# Antibody edits against ribosome-binding factor A

The target was ribosome-binding factor A from Bacteria candidate phyla: MQGKRLERVNQLIKEEISMLLQRELKDPRLGFVTVTEVDVTTDLKHAKVYVSVLGSEEQWASSFQALQSARGFVSNWLRRHLDLRATPEIAFRPDRSMEHAAHIQSLLAELRGKPDGERAEP

The starting antibody Fv, numbered sequentially along each chain, was: VH: QVQLVQSGAEVKKPGASVKVSCKGSGYTFTISEIHWVRQAPGQRLEWIGEIIVRYRKPRYNQKFKGRVTLTVDISASTAYMELSSLRSEDTAVYYCARLGFLGASLDIWGQGTLVTVSS VL: DVVMTQSPLSLPVTPGEPASISCRSSQSVLDSYGDNFLNWYLQKPGQSPQLLIYGASNRASGVPDRFSGSGSGTDFTLKISRVEAEDVGVYYCMQSLQYPITFGQGTKVEIK

Folding the sequences together gives this model.
């Protein structure tokens, strides 16, 4: 029922929020950020928006302060631009999977003697 | 620079239609909402409707009850408002404006198009 | 429809003195995140409206410090700390939370 439809809604929200963060949100606290995944509930009332930050822990904290401040405007934008019955409540969540993947690849390289970084994961 | 440029003044008879254009430049037109607002002489600003450019999705103030049609030509970066079955009370300056992300505010306005309806 | 009511509707001011304009909405324009979808515009004589304040209290780019906005929910105020000759025109509040988008009646600010 909702598998392909929810995945399309997730992708639409991901694309829209990525554009807003890159082009419209002009908050100096916002560092280099990437929206990595969106997970909307089946009733479309809640959306977890996973964000990765390139930088220090300080840049992570400042970027998430900017994201938190923008939630209302993001939610309103989605309500206007997406053809949804309800606007989901937005929650920004950290995505540390890039750091985790790099750590696993480093451990695998140690076991095989290969240099880390030859197969960087995007 | 970001700007919206509208078509010139129009004089129409009651019962006719008018189509006003609004050309955007200096920004990515497809990421915008274009709103239409009018101002009759001595009266407040009145919202006519909006169009979400990327999806060509219009929304109308019910007050205009099917007399208004909003469209876009994305390749020309131009929005259009057509108002049909014109009446003398439709005499007004018609503005297009871009809805900005911050505050859901109308941050860039066209210069306005005077539409005069007289017999 | 959300009715926006401004007062006063006419405001003659001596240059250098402060001005204050009230806007009241018939329904709250505050969303669940604590953001007010209340905006202020100035329409100078013979010109299009221009954005002054968004989100009740944030100055738009290029707007002088003498303009400030405050309020939340249903009651809002625009203040000009020291009116200058270039500030004459009609000031409008606008709500953009609920459809249809609605404006106040306007407040005409003029120099006496």
């Amino acid at each position: 029922m909702q598998g392909k439809r929810l995945e399309r809604v997730n992708q639409l929200i991901k694309e829209e929020i990525s554009m807003l963060l890159q082009r419209e949100l002009k908050d100096p606290r916002l560092g280099f950020v990437t929206v990595t995944e969106v997970d909307v509930t089946t009733d479309l009332k809640h959306a977890k928006v996973y964000v990765s930050v390139l930088g220090s822990e300080e840049q992570w904290a400042s970027s998430f302060q900017a994201l938190q401040s923008a939630r209302g405007f993001v939610s309103n934008w989605l309500r206007r631009h997406l053809d949804l019955r309800a606007t989901p409540e937005i929650a920004f969540r950290p995505d540390r999977s890039m750091e985790h993947a790099a750590h696993i690849q480093s451990l695998l390289a140690e076991l095989r003697g290969k240099p880390d970084g030859e197969r960087a994961e995007p | 620079q970001v700007q919206l440029v509208q078509s010139g003044a129009e004089v129409k008879k009651p019962g006719a239609s008018v189509k006003v254009s609004c050309k955007g430049s200096g920004y990515t037109f497809t990421i915008s909402e274009i709103h239409w607002v009018r101002q009759a002489p001595g009266q407040r600003l009145e919202w006519i409707g909006e169009i979400i450019v990327r999806y060509r999705k219009p929304r109308y103030n019910q007050k205009f009850k099917g007399r208004v049609t909003l469209t876009v030509d994305i390749s020309a970066s131009t929005a259009y408002m057509e108002l049909s079955s014109l009446r003398s009370e439709d005499t007004a300056v018609y503005y297009c404006a871009r809805l900005g992300f911050l505050g859901a505010s109308l941050d860039i306005w066209g210069q306005g198009t005077l539409v005069t309806v007289s017999s | 429809d959300v009715v926006m009511t401004q007062s006063p509707l006419s405001l003659p001011v001596t240059p250098g003195e402060p001005a204050s304009i009230s806007c009241r909405s018939s329904q709250s324009v505050l969303d669940s995140y604590g953001d007010n979808f209340l905006n202020w515009y100035l329409q100078k004589p013979g010109q299009s409206p221009q954005l002054l304040i968004y989100g009740a209290s944030n100055r738009a780019s290029g707007v002088p410090d003498r303009f400030s906005g405050s309020g939340s929910g249903t009651d809002f105020t625009l203040k000009i700390s020291r009116v200058e000759a270039e500030d004459v025109g009609v000031y409008y509040c606008m709500q953009s939370l609920q459809y249809p988008i609605t404006f106040g009646q306007g407040t005409k600010v003029e120099i006496k």

Nothing here was measured; every structure and every outcome was a computed prediction.

1. According to the prediction, changing VH serine 32 to threonine and VL tyrosine 99 to isoleucine made the binder worse at holding the target. VH Ser32 had made no stable contact, whereas VL Tyr99 had rested against target Arg80 and hydrogen-bonded to it. Isoleucine lacks both the ring and the hydroxyl, but the variant could not be placed reliably, and neither edit could be blamed alone. Both were dropped.

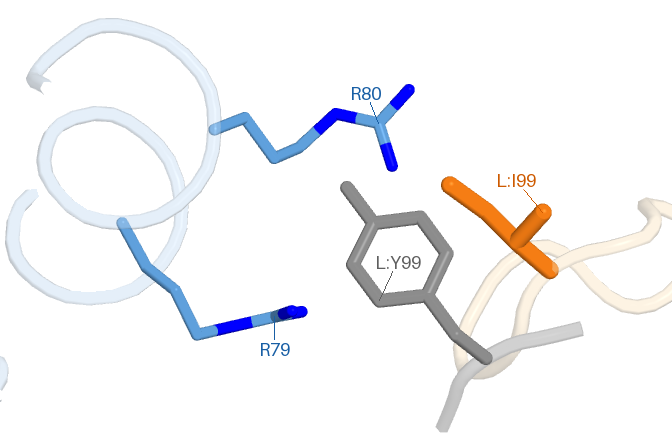
VL tyrosine 99 to isoleucine beside target Arg79 and Arg80, with the old side chain gray, the new one orange and target residues blue. In every panel, a dashed line is a polar contact in that particular model; only those that persist from model to model count as bonds in the text.

2. Relative to the working design, changing VH tyrosine 55 to valine and VH glycine 103 to phenylalanine was predicted to weaken binding. VH Tyr55 had packed against target His81, and VH Gly103 had grazed target Phe73. Lost packing or added crowding might have been responsible, but no dependable model of the complex emerged. Neither edit was kept.

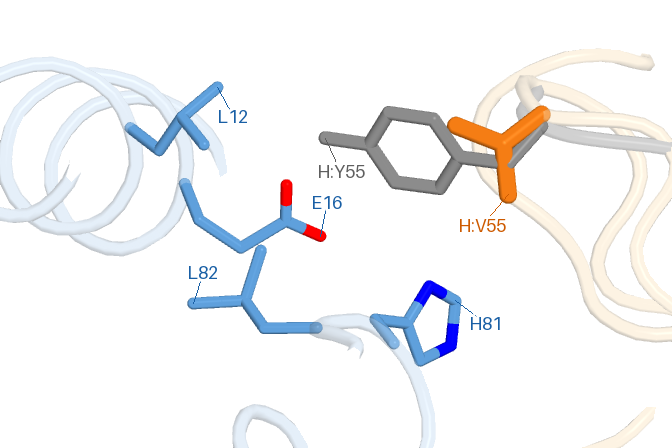
VH tyrosine 55 to valine, overlaid on the earlier pose, with target Leu12, Glu16, His81 and Leu82.

3. With VH lysine 57 changed to alanine and VL leucine 97 to lysine, the binder was expected to bind less strongly. The first edit removed a salt bridge to target Asp83. The second put a positive charge where the VL backbone had hydrogen-bonded to target Arg79, itself positive. Either could have hurt, though the variant's placement was uncertain. Both were discarded.

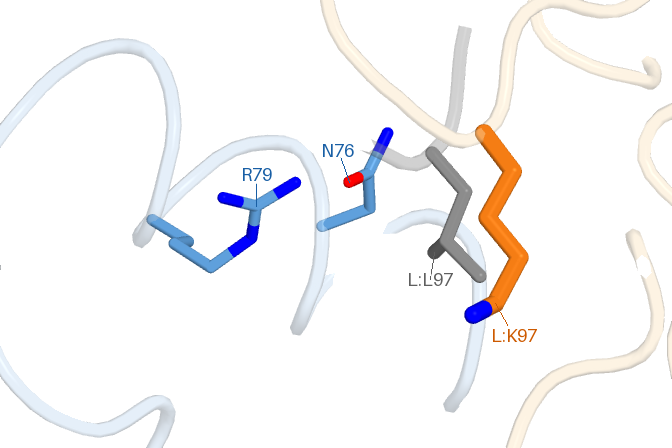
VL leucine 97 to lysine, with target Asn76 and Arg79.

4. The computed verdict on VL tyrosine 33 to leucine was that binding worsened. The tyrosine had lain across target Arg71, Gly72, Ser75 and Glu89 and hydrogen-bonded to the backbone of target Ile90. No trustworthy pose was found, but a smaller side chain without a hydroxyl presumably could not fill both roles. Tyrosine stayed.

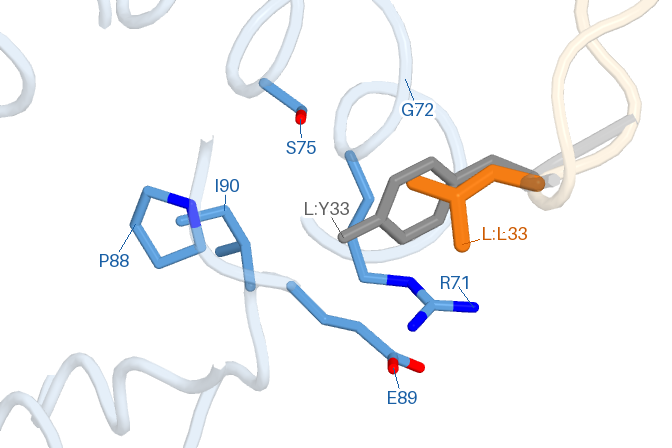
VL tyrosine 33 to leucine, overlaid on the earlier pose, with target Arg71, Gly72, Ser75, Glu89 and Ile90.

5. The prediction was that VH tyrosine 55 to lysine made the binder better at holding the target. Packing against target His81 gave way to a salt bridge with target Asp83, suggesting that a positive charge suited this loop. The binder also shifted: VH Leu99 left target Arg80 and gained a backbone hydrogen bond to target Arg23. Less favorably, VH Arg98 approached the like charge of that same Arg23, and VH Phe101 lost contact with target Trp77. The edit entered the working design.

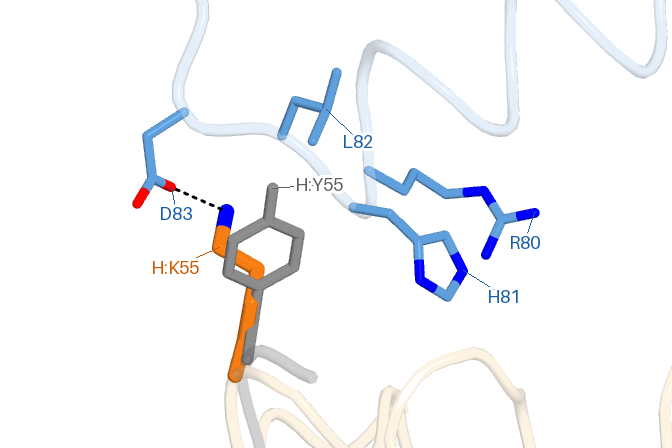
VH tyrosine 55 to lysine, with the old binder overlaid on the new pose, beside target Arg80, His81, Leu82 and Asp83.

6. Compared with the working design, a variant changing VH glycine 100 to histidine and VL aspartate 35 to asparagine was predicted to bind far better. VH Gly100 had only brushed target Arg23 and Phe73; histidine packed against target Glu24 and hydrogen-bonded to it. VL Asp35 had touched target Ser69; asparagine hydrogen-bonded to the target backbone at Ser69, Gly72 and Phe73 and packed against the latter two. Unlike a carboxylate, an amide can donate hydrogen bonds, which may have suited this helix. VH Phe101 also regained target Trp77 while leaving target Ala70. Both edits were carried forward, their separate contributions unknown.

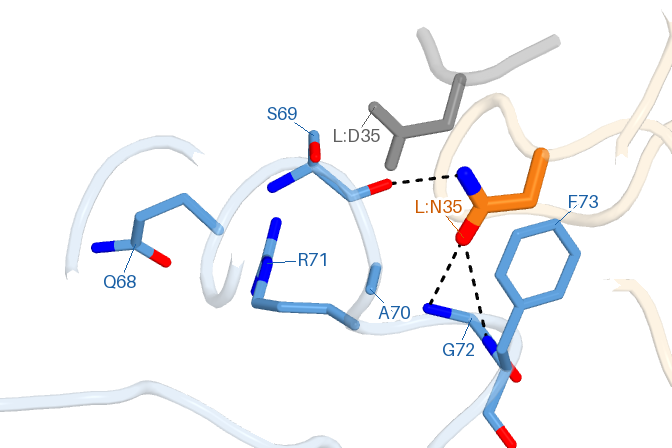
VL aspartate 35 to asparagine, with target residues Gln68 through Phe73.

7. Once VH glycine 103 was changed to proline, the binder was expected to bind far less strongly. Glancing contact with target Phe73 became fuller packing, and VH Ile31 reached target Glu24. However, VH Leu99 lost target Trp77, and VL Asn35 lost its hydrogen bonds to target Ser69 and Gly72. A rigid ring in CDR-H3 may have unsettled the neighboring contacts. Glycine was retained.

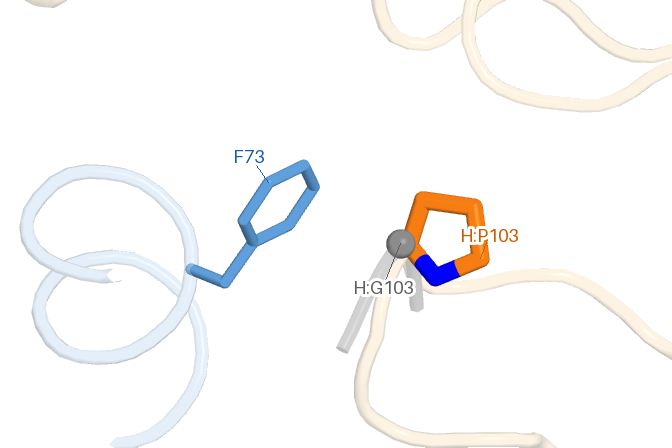
VH glycine 103 to proline, with target Phe73.

8. For VH isoleucine 52 to lysine together with VH glycine 103 to phenylalanine, the predicted verdict was much worse binding. VH Lys52 preserved the packing against target His81 and added packing and a hydrogen bond to the backbone at target Arg80. VH Phe103 settled against target Phe73, and VH Lys55 paired with target Glu16. Yet VH Leu99 lost target Trp77, VH Phe101 lost target Val74, and VL Asn35 lost its bond to target Ser69. The added contacts apparently could not compensate, and both edits were dropped.

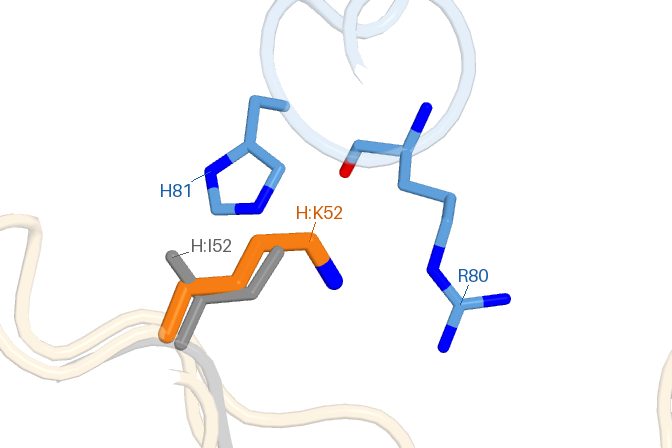
VH isoleucine 52 to lysine, with target Arg80 and His81.

9. According to the prediction, changing VH arginine 54 to tryptophan and VL tyrosine 33 to leucine left the binder far worse at holding the target. VH Arg54 had formed a salt bridge with target Glu16 and packed against target Met19; the uncharged tryptophan merely skimmed that glutamate. VL Leu33 kept only target Gly72 from the tyrosine's broad footprint, and VL Asn35 lost its bond to target Phe73. Both sites gave up polar contacts and packing, so both plausibly contributed. Neither edit was adopted.

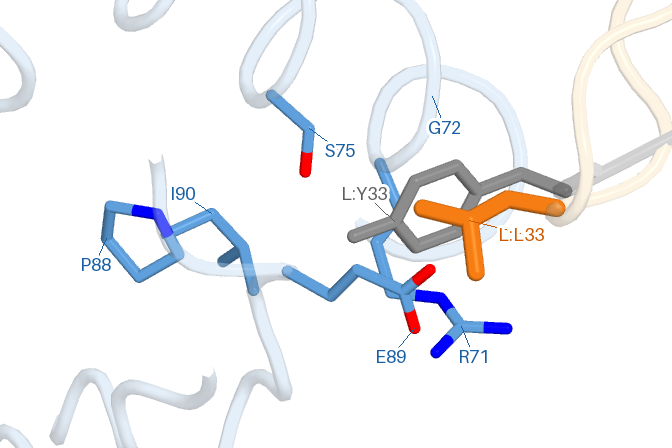
VL tyrosine 33 to leucine, with target Arg71, Gly72, Ser75, Pro88, Glu89 and Ile90.

10. Relative to the working design, returning VH lysine 55 to tyrosine was predicted to weaken binding. The lysine, by then hydrogen-bonded to the backbone of target His81, gave way to a tyrosine bonded to target Glu16. As in trial 5, a flexible, positive side chain seemed the better match for this region, and lysine remained.

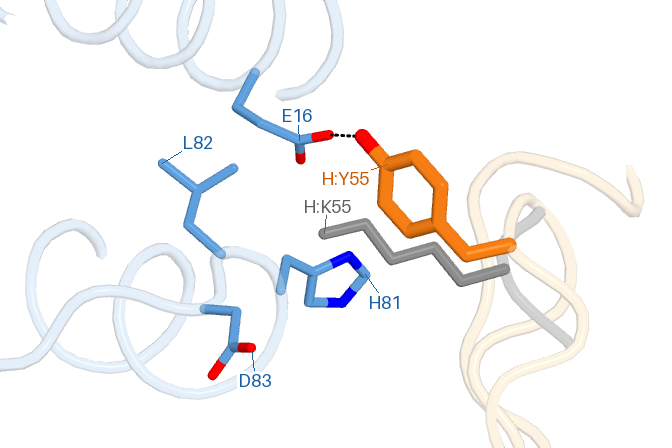
VH lysine 55 to tyrosine, with target Glu16, His81, Leu82 and Asp83.

11. With VL tyrosine 54 changed to phenylalanine, the binder was expected to bind about as strongly as before. Neither residue at this framework position made a lasting contact with the target, so the hydroxyl probably mattered little. The working design was left unchanged.

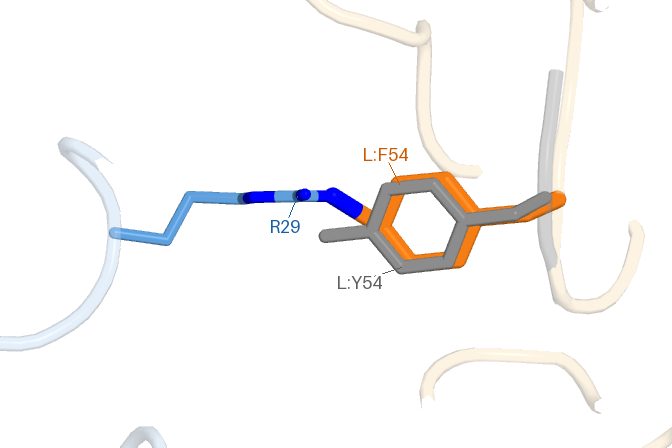
VL tyrosine 54 to phenylalanine, with target Arg29.

12. The computed verdict on VH leucine 102 to valine was that binding worsened greatly. Both side chains packed against target Phe73, but with valine, VH Leu99 lost target Trp77 and VL Asn35 lost its bonds to target Ser69 and Gly72. The shorter, beta-branched residue may have altered how the loops sat against the helix. Leucine was kept.

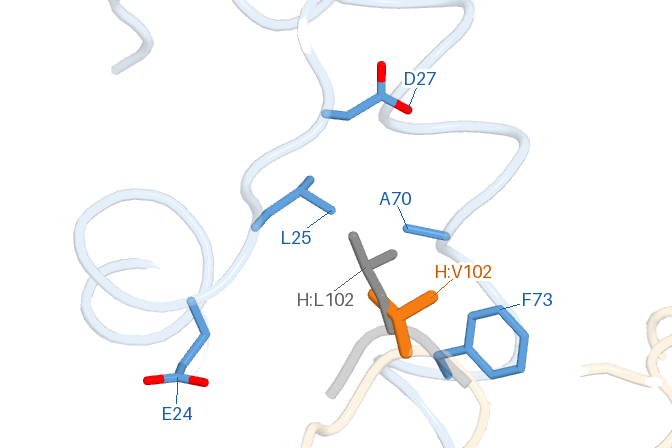
VH leucine 102 to valine, with target Glu24, Leu25, Asp27, Ala70 and Phe73.

13. In the prediction, changing VH glutamate 50 to aspartate and VH leucine 102 to tyrosine loosened the binder's hold. The shorter acid lost the salt bridge to target Arg80, while VH Arg59 bonded to that residue's backbone, bringing like charges together. VH Tyr102 retained target Phe73, reached target Leu25 and hydrogen-bonded to the backbone of target Lys26. Meanwhile, VH Leu99 lost target Trp77, and VL Asn35 lost packing against target Gly72 and its bond to target Phe73. The edits' effects could not be separated, and both were set aside.

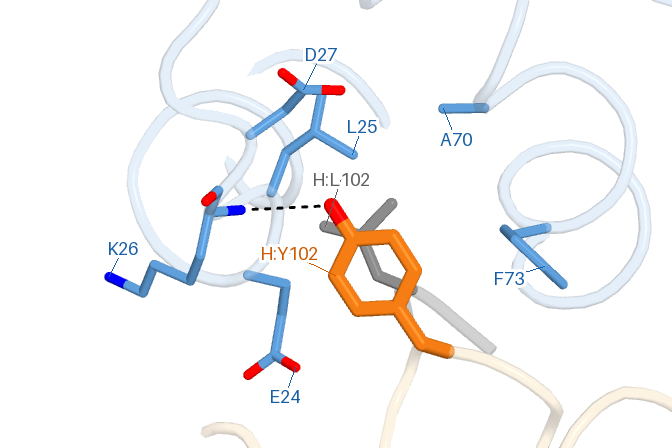
VH leucine 102 to tyrosine, with target Glu24 through Asp27, Ala70 and Phe73.

14. Against the working design, VH leucine 99 to glycine was predicted to improve binding. Its backbone hydrogen bond to target Arg23 survived, but its packing against target Trp77 disappeared. VH Arg54 gained a hydrogen bond to the backbone of target His81, while VH Lys57 lost its salt bridge to target Asp83 and VL Tyr99 its hydrogen bond to target Arg80. These contacts did not readily explain the gain. The edit was kept.

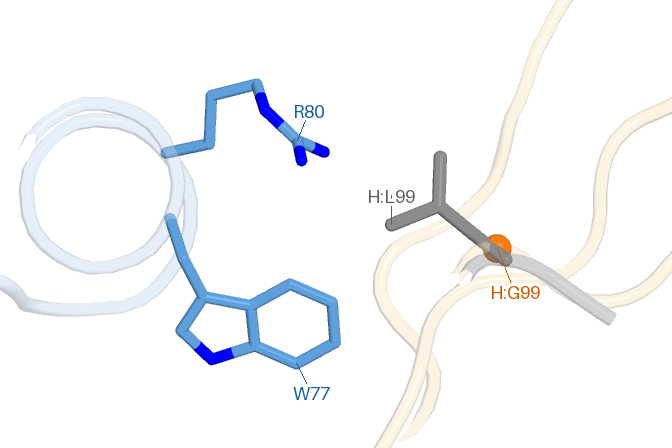
VH leucine 99 to glycine, with target Trp77 and Arg80.

The best design carried VH Lys55, VH Gly99, VH His100 and VL Asn35. It had a confidently modelled interface and was predicted to bind far better than the start.

Its sequence was: VH: QVQLVQSGAEVKKPGASVKVSCKGSGYTFTISEIHWVRQAPGQRLEWIGEIIVRKRKPRYNQKFKGRVTLTVDISASTAYMELSSLRSEDTAVYYCARGHFLGASLDIWGQGTLVTVSS VL: DVVMTQSPLSLPVTPGEPASISCRSSQSVLDSYGNNFLNWYLQKPGQSPQLLIYGASNRASGVPDRFSGSGSGTDFTLKISRVEAEDVGVYYCMQSLQYPITFGQGTKVEIK

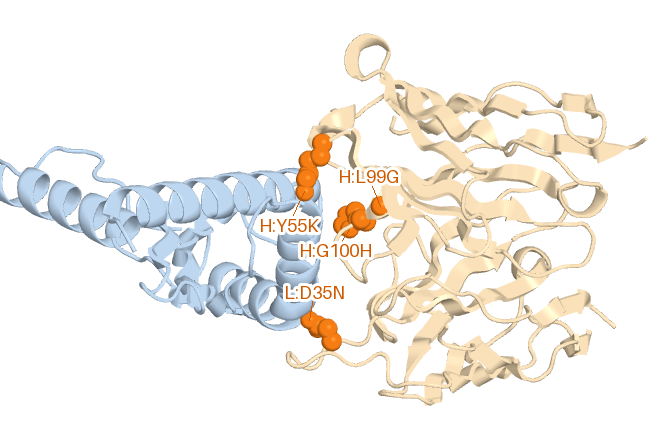
The whole final complex, with the target pale blue, the binder pale orange and side chains that differ from the start as orange spheres.

The predictions favored hydrophobic and aromatic cover for the target's helices. VH Phe101 lay against target Leu20, Phe73, Val74 and Trp77, VL Phe37 against target Phe73 and Asn76, and VL Tyr33 combined broad packing with a hydrogen bond to the target backbone. Around these they favored complementary charges: glutamates at VH 33 and 50 for target Arg80, VH Arg54 for target Glu16, VH Lys55 for target Asp83, and VH Asp107 for target Arg23. Hydrogen-bonding VH His100 and VL Asn35 were favored as a pair, and glycine was preferred to leucine at VH 99.

They disfavored leucine at VL 33, valine at VH 102 and proline at VH 103, and both variants with phenylalanine at VH 103 also fared worse. Every variant that cost VL Asn35 a hydrogen bond to the target backbone was predicted to bind less well, even when it gained contacts elsewhere.